A binder for this site on argininosuccinate lyase from Alphaproteobacteria faces a mixed chemical problem. Strands and a short loop place aromatic rings beside acidic and amide side chains, so a partner must cover greasy surface while satisfying charges and hydrogen bonds. The binder here is a nanobody, and all structures and binding effects come from computation, not measurement.

Target sequence: MTLMMARTNHWTALLVGAAALLISTGAEAGSYRFNLHNSTSQYVITSFKTKENGVWSSNWLNSSIQPGETAVMEWNSDEGDCVVPFRVGWKGYETEQFQADWCKVTNIYMQDEGFTWD

Starting nanobody: QVQLVESGGGSVQPGGSLRLSCVVSGYTFGIDTIGWFRQVPGKGLEWVSGIDTDVNYPYYADSVKGRFTISQDNAKNTVYLQMNSLKPEDTAMYYCAAAKGVWRDSSKYPYWGKGTQVTVSS

Folding the sequences together gives this model.
Amino acid sequence: MTLMMARTNHWTALLVGAAALLISTGAEAGSYRFNLHNSTSQYVITSFKTKENGVWSSNWLNSSIQPGETAVMEWNSDEGDCVVPFRVGWKGYETEQFQADWCKVTNIYMQDEGFTWD
Amino acid sequence: QVQLVESGGGSVQPGGSLRLSCVVSGYTFGIDTIGWFRQVPGKGLEWVSGIDTDVNYPYYADSVKGRFTISQDNAKNTVYLQMNSLKPEDTAMYYCAAAKGVWRDSSKYPYWGKGTQVTVSS
Repeated sequence: MTLMMARTNHWTALLVGAAALLISTGAEAGSYRFNLHNSTSQYVITSFKTKENGVWSSNWLNSSIQPGETAVMEWNSDEGDCVVPFRVGWKGYETEQFQADWCKVTNIYMQDEGFTWD
Repeated sequence: QVQLVESGGGSVQPGGSLRLSCVVSGYTFGIDTIGWFRQVPGKGLEWVSGIDTDVNYPYYADSVKGRFTISQDNAKNTVYLQMNSLKPEDTAMYYCAAAKGVWRDSSKYPYWGKGTQVTVSS
């Protein structure tokens, strides 16, 4: 599925610390959530961005994600491509770029030398 | 359960090219990534490149960016590593490996081929 011209996506990320706090406006039709797990030993996630229509988004995160923490992430639209490039920013390191099929992702686990999802 | 067979290794002069193939067969449930690793005798495995075969997205080690290209042909269940501008330091046994997830760490790969030798010398 291809993004429609003039479509604007709004991205919302809710940081979930050691205790999960989910702030949501309730059930929305087409609401798409996934969990971004910082499963690294010591690296701090400072940014998460996606590329849609050739344009990188602003940072989804309101605050950093520490090792062992999870953020609840939400797509603001039920329209768009499933396969979307993303960047993860790490405190003190260069950003890394990846690609995923977000229609198949409920959880994404960032680890020291890679990532996996289910 | 999954089998990986490499081919395409050989000897070339510096500046030459080779294309490695990794034929994947068997039950591939839970496999997302095919990776290429290389090993010089007496040294550890070095991650070279990988591809997420579902989304067709390549990854490269810094040492090979711009010289190597990983690709796939799903109709043939084959992953290719095109190696251009080869250098003597590229001399190694090359292995393909398969895993769930995208990893630079060889310990994350449960399935391995037997390897194919690449030798770059004048």

Residues are numbered sequentially along each chain, not by an antibody scheme. Every swap is in the nanobody and is compared with the reference, the best design so far.

Q: What happens on changing aspartate 54 to glutamate and tyrosine 57 to glycine, both in CDR2?

A: The pair is predicted to be strongly deleterious, and no reliable pose emerges. In the reference, Asp54 forms a salt bridge with the target's Lys104 near its like-charged Asp101, while Tyr57 hydrogen-bonds to the target's Gln97 and lies against Phe98 and Gln99. Losing that ring is a plausible cause, though the swaps cannot be separated.

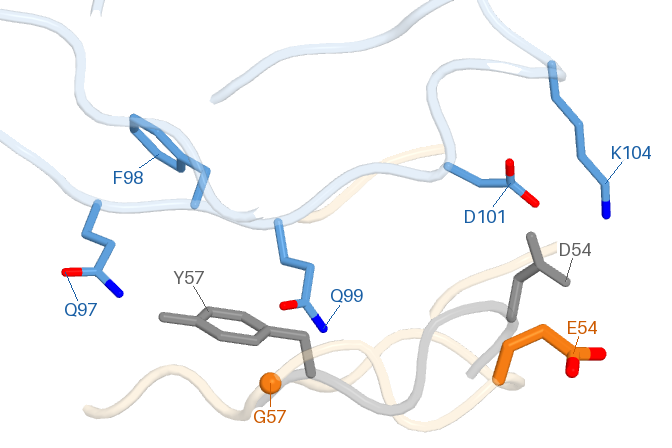
Aspartate 54 to glutamate and tyrosine 57 to glycine, overlaid on the earlier pose near Gln97, Phe98, Gln99, Asp101 and Lys104, with old side chains gray, new ones orange and target residues blue. In every panel, a dashed line is a polar contact in that particular model; some don't hold up in repeat predictions, and the text doesn't count them.

Q: What about aspartate 52 to glutamate with tyrosine 57 to phenylalanine, also in CDR2?

A: The predicted effect is neutral. Residue 52 only grazes the target either way. Phe57 loses the hydrogen bond but covers the target's Gln97, Phe98 and Gln99, suggesting that the ring matters more than the hydroxyl.

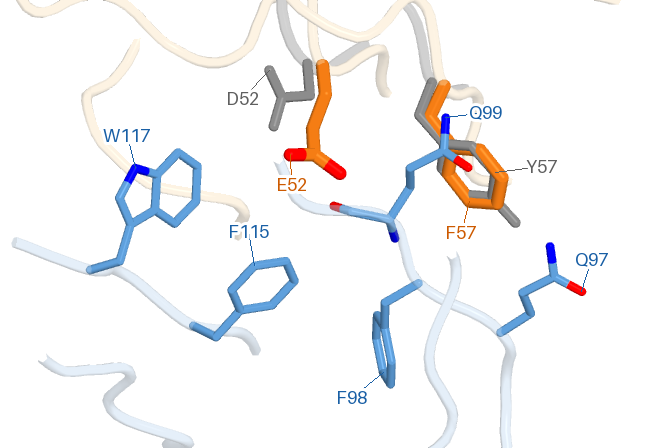
Tyrosine 57 to phenylalanine and aspartate 52 to glutamate, with target Gln97, Phe98, Gln99, Phe115 and Trp117.

Q: How does threonine 53 to isoleucine in CDR2 fare with proline 110 to threonine in CDR3?

A: This design is predicted to bind more tightly and becomes the reference. Neither position touches the target steadily, before or after, and the binder's Lys108 loses a hydrogen bond to the target's Gln111. The contacts do not explain the gain.

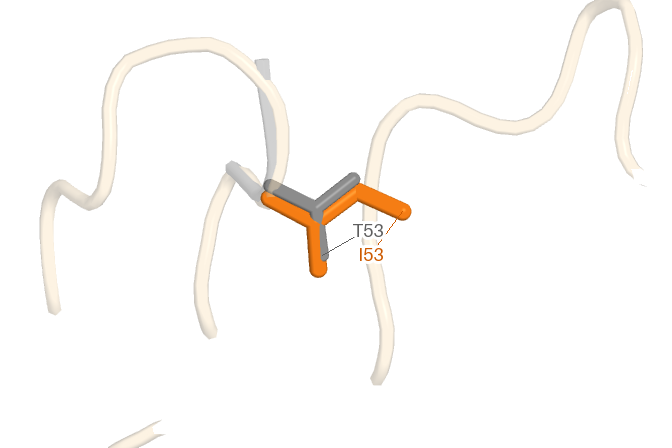
Threonine 53 to isoleucine, with no target residue close enough to draw.

Q: What follows from tyrosine 59 to phenylalanine in CDR2 plus arginine 104 to tyrosine in CDR3?

A: Much weaker binding is predicted. Residue 59 still rests on the target's Phe98. Tyr104 keeps a backbone hydrogen bond with the target's Glu113, but arginine's salt bridge to Glu96 becomes an ordinary hydrogen bond. Losing positive charge beside these acids probably contributes.

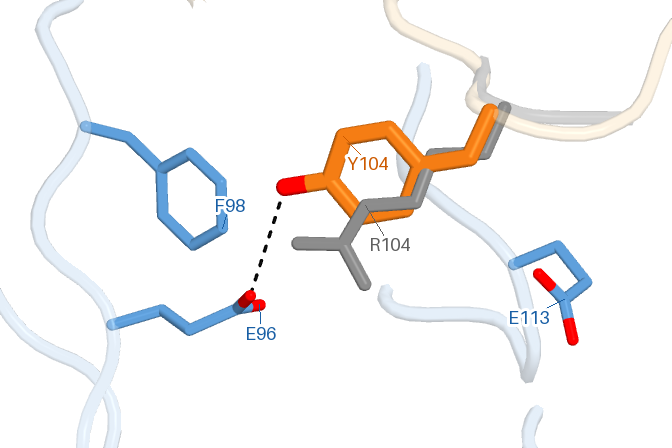
Arginine 104 to tyrosine, with target Glu96, Phe98 and Glu113.

Q: What does aspartate 54 to leucine do alone?

A: It is predicted to be deleterious. Leucine escapes repulsion from the target's Asp101, but gives up the bridge to Lys104 and finds no lasting contact. A greasy side chain seems ill suited to this charged spot.

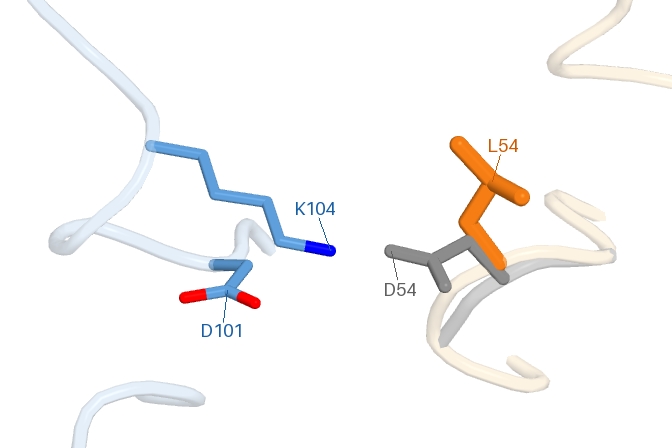
Aspartate 54 to leucine, with target Asp101 and Lys104.

Q: And tyrosine 59 to leucine?

A: The variant is predicted to bind more weakly. Leucine still meets the target's Phe98, and the binder's Tyr57 adds packing against Gln97, so the contacts offer no clear reason.

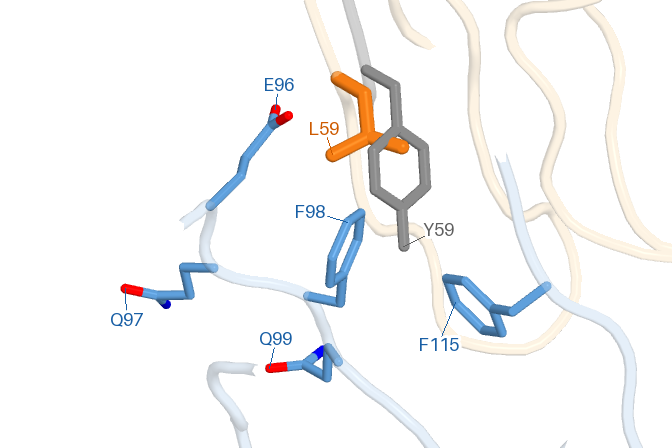
Tyrosine 59 to leucine, with target Phe98 and its neighbours.

Q: What if the swap is aspartate 54 to serine?

A: It is predicted to be beneficial, and is carried forward. Serine abandons both the bridge to the target's Lys104 and the repulsion from Asp101, merely brushing Trp117. Leucine also removed the charge, so being small and polar probably matters too.

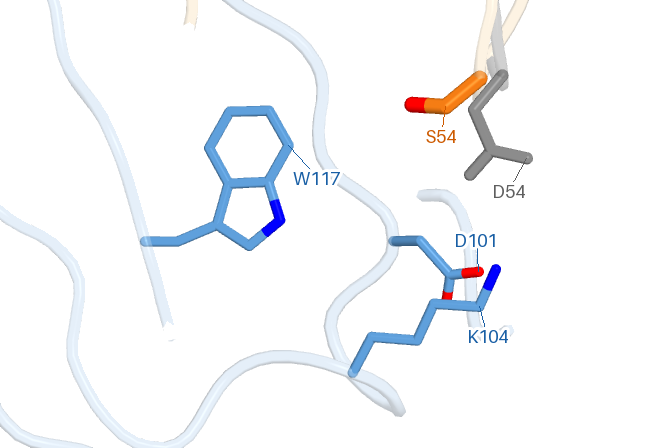
Aspartate 54 to serine, with target Asp101, Lys104 and Trp117.

Q: How do valine 55 to threonine and tyrosine 57 to lysine fare together in CDR2?

A: They are predicted to be strongly deleterious, leaving no trustworthy pose. Val55 normally nestles against the target's Val83, Gln99 and Asp101, with a backbone hydrogen bond to Gln99. Making it polar while removing the ring at 57 may undo two adjacent supports.

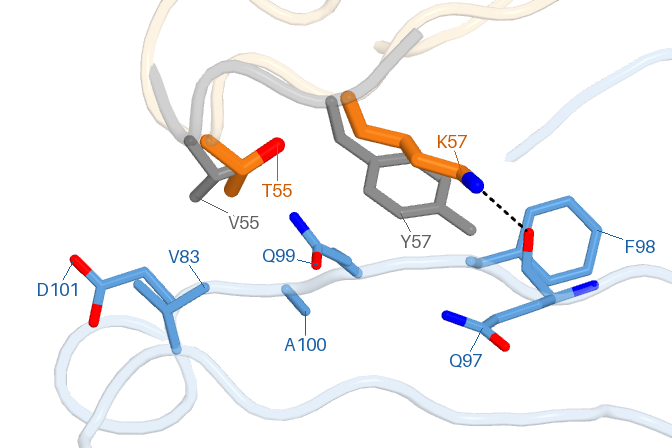
Valine 55 to threonine and tyrosine 57 to lysine, with target Val83 and Gln97 through Asp101.

Q: What comes of threonine 33 to phenylalanine in CDR1?

A: Predicted binding is essentially unchanged, so the reference stays. Neither side chain holds a contact with the target, although the binder's Trp103 now leans on the target's Glu113.

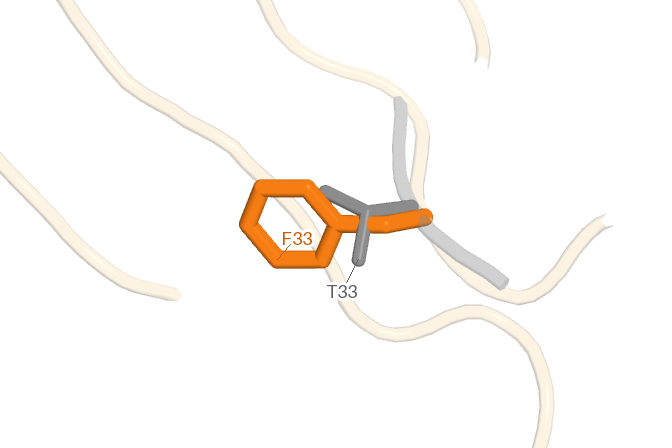
Threonine 33 to phenylalanine, with no target residue within drawing range.

Q: What about aspartate 32 to serine in CDR1 with valine 55 to alanine?

A: The design is predicted to bind far more weakly. Ser32 still touches the target's Trp117, though the binder's Val102 no longer does. Ala55 keeps its backbone bond but loses the target's Val83 and Asp101, suggesting that it underfills the space. Either swap could contribute.

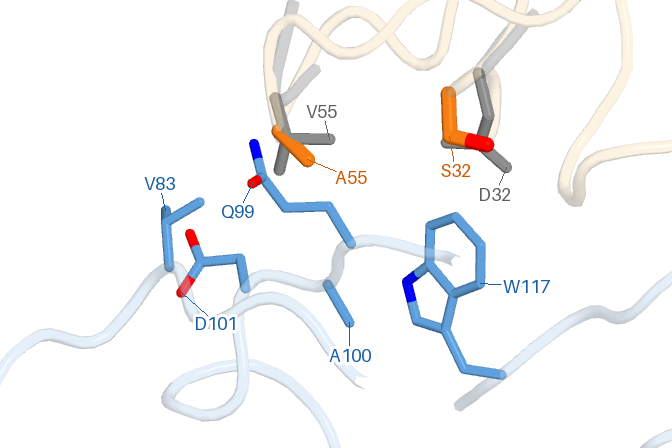
Valine 55 to alanine and aspartate 32 to serine, with target Val83, Gln99, Ala100, Asp101 and Trp117.

Q: What results from tyrosine 57 to threonine with valine 102 to tryptophan in CDR3?

A: The combination is predicted to be deleterious. Thr57 hydrogen-bonds to the target's Gln99 but no longer reaches Gln97 or Phe98. Trp102 keeps valine's backbone pairing with the target's Phe115, trading Trp117 for Phe98 and Gly114. The binder's Val55 also loses its backbone bond, so the new bulk apparently fails to offset the losses.

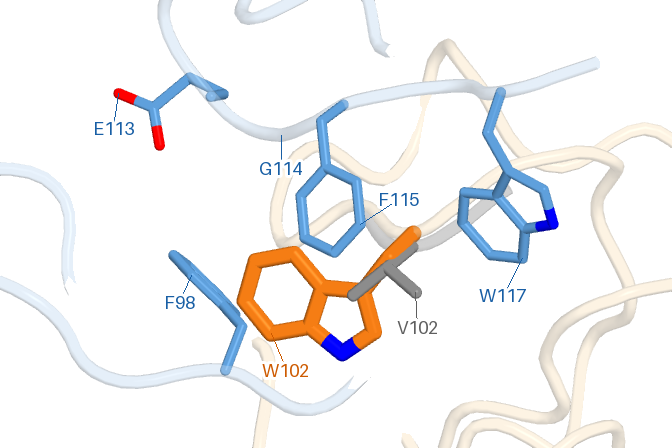
Valine 102 to tryptophan, with target Phe98, Gly114, Phe115 and Trp117.

Q: How does serine 54 to methionine fare with aspartate 105 to asparagine in CDR3?

A: Weaker binding is predicted. Met54 only skims the target's Lys104, and Asn105 sits against the target's Glu113 as aspartate did. Methionine may share leucine's mismatch at 54, but this round does not isolate it.

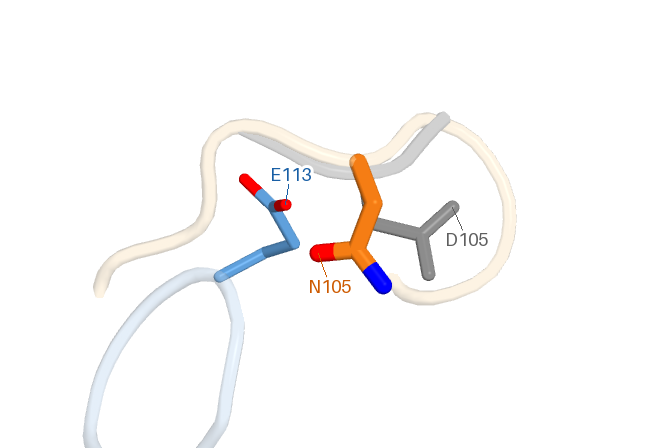
Aspartate 105 to asparagine, with target Glu113.

Q: What happens with tyrosine 59 to phenylalanine and arginine 104 to phenylalanine?

A: Together they are predicted to be deleterious. In this reference, Tyr59 hydrogen-bonds to the backbone of the target's Gln99, and Arg104 bridges to its Glu96 and Glu113. All three interactions vanish. Phe104 lies against the target's Phe98 and Gly114, seemingly a poor substitute for charge pairing.

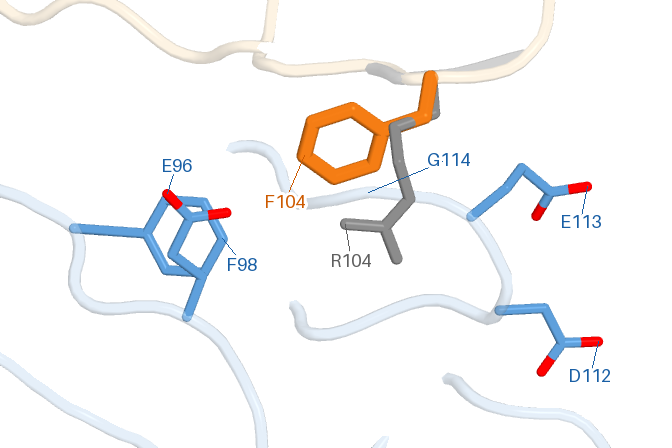
Arginine 104 to phenylalanine, with target Glu96, Phe98, Glu113 and Gly114.

Q: What does tyrosine 59 to leucine do now that Ser54 is present?

A: It is predicted to be neutral, and is not kept. Leucine retains contact with the target's Phe98 while dropping the bond to Gln99. The same swap was unfavourable earlier, so its effect appears to depend on the surrounding sequence.

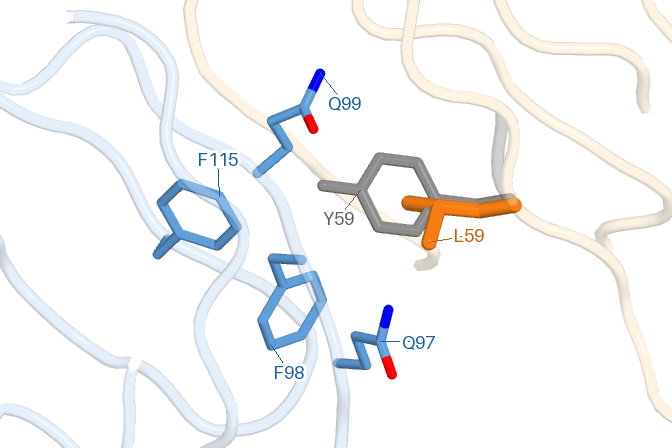
Tyrosine 59 to leucine, with target Gln97, Phe98, Gln99 and Phe115.

Q: What about glycine 101 to asparagine in CDR3?

A: The prediction is strongly deleterious, with no dependable pose. Gly101 lightly touches the target's Phe115, Thr116 and Trp117. A side chain may crowd that strand, or the loop may need backbone angles that glycine adopts most easily.

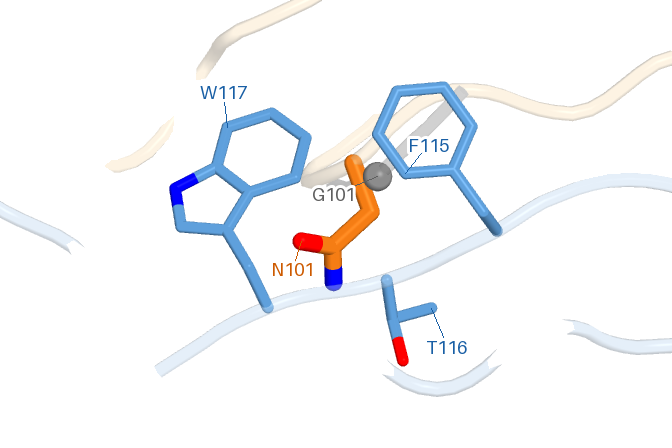
Glycine 101 to asparagine, with target Phe115, Thr116 and Trp117.

Q: And valine 55 to tyrosine?

A: This variant is predicted to bind far more weakly, and cannot be placed with confidence. The ring is probably too large for valine's niche among the target's Val83, Gln99 and Asp101.

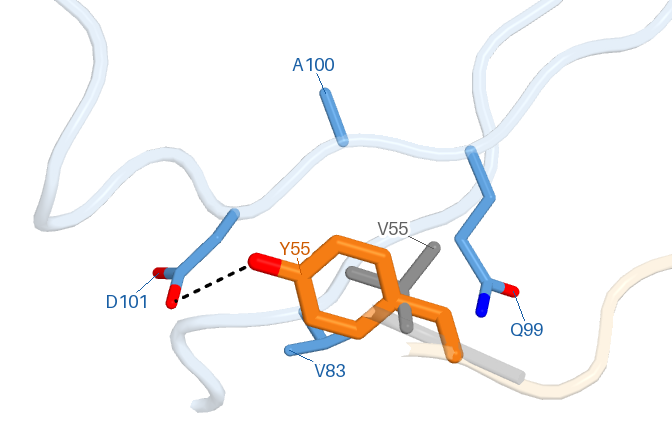
Valine 55 to tyrosine, with target Val83, Gln99, Ala100 and Asp101.

Q: What happens when threonine 33 to phenylalanine joins tyrosine 59 to leucine?

A: The pair is predicted to be beneficial and becomes the reference, although each swap alone was neutral in this background. Phe33 has no steady target contact, Leu59 stays on the target's Phe98, and the binder's Trp103 exchanges the target's Phe115 for Glu113. These shifts do not clearly account for the gain.

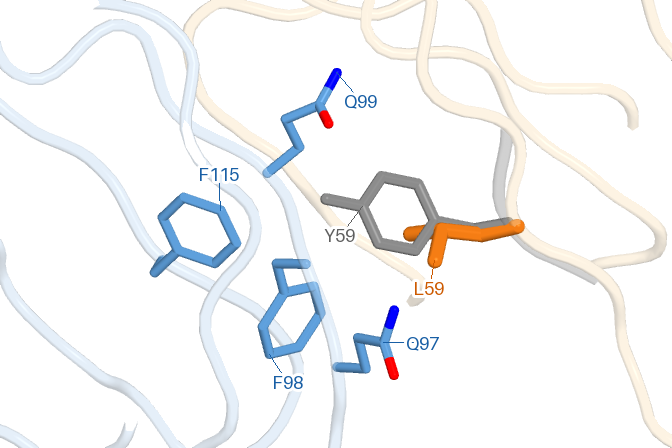
Tyrosine 59 to leucine, shown with target Gln97, Phe98, Gln99 and Phe115.

Q: What does tyrosine 57 to asparagine do?

A: Much weaker binding is predicted. Asparagine still touches the target's Phe98 and Gln99 but loses Gln97. The binder's Val55 also loses its backbone bond, and its Arg104 the bridge to the target's Glu113, suggesting that the ring steadies the wider interface.

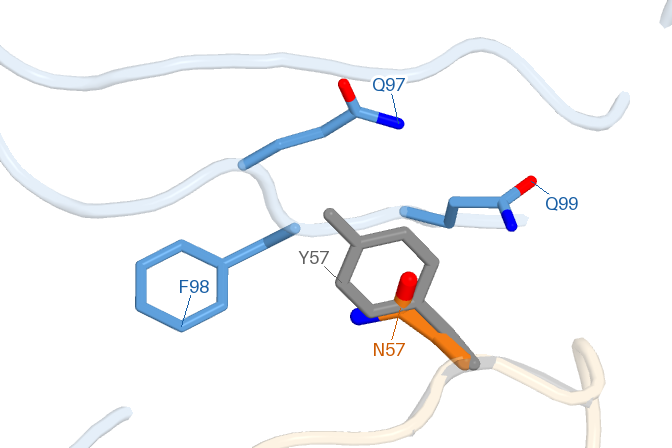
Tyrosine 57 to asparagine, with target Gln97, Phe98 and Gln99.

Q: How does serine 54 to aspartate fare with aspartate 105 to serine?

A: They are predicted to be strongly deleterious. Asp54 restores both the bridge to the target's Lys104 and the repulsion from Asp101. Ser105 still touches the target's Glu113, but the binder's Arg104 loses its bridge there. This fits the earlier preference for serine at 54, though both swaps may contribute.

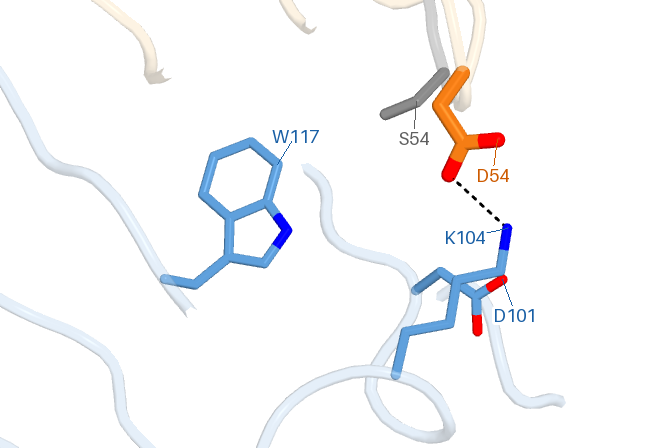
Serine 54 to aspartate, with target Asp101, Lys104 and Trp117.

The best design carries Phe33, Ile53, Ser54, Leu59 and Thr110. It is predicted to bind far more tightly than the start, with a confidently modelled interface.

Final nanobody: QVQLVESGGGSVQPGGSLRLSCVVSGYTFGIDFIGWFRQVPGKGLEWVSGIDISVNYPLYADSVKGRFTISQDNAKNTVYLQMNSLKPEDTAMYYCAAAKGVWRDSSKYTYWGKGTQVTVSS

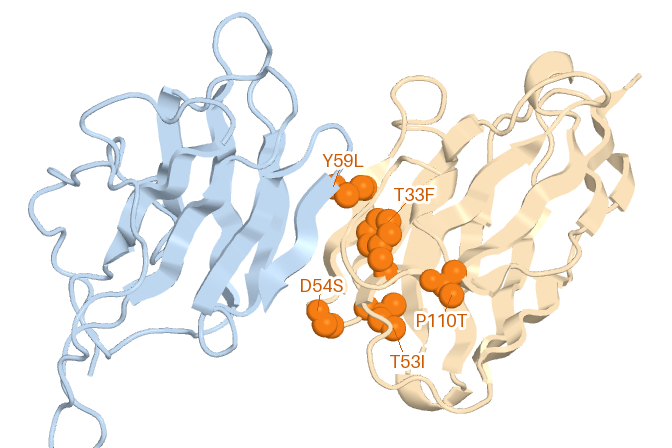
The final complex, with the target pale blue, the binder pale orange and side chains that differ from the start as orange spheres.

The predictions favor a binder that grips two stretches of the target. Along Gln97 to Asp101, that means valine's compact, nonpolar shape at binder position 55, an aromatic ring at 57, and leucine at 59, in company with Phe33, against the target's Phe98. Along the target's Gln111 to Trp117, it means glycine at binder position 101, backbone pairing from Val102, broad packing from Trp103, and arginine at 104 to meet the target's Glu96 and Glu113. Position 54 does best with small, uncharged serine.

The predictions argue against acidic or bulky greasy residues at 54, resizing Val55, removing the ring at 57, and adding a side chain at 101. Aromatics at 104 also fare poorly, though they were only tried alongside another swap.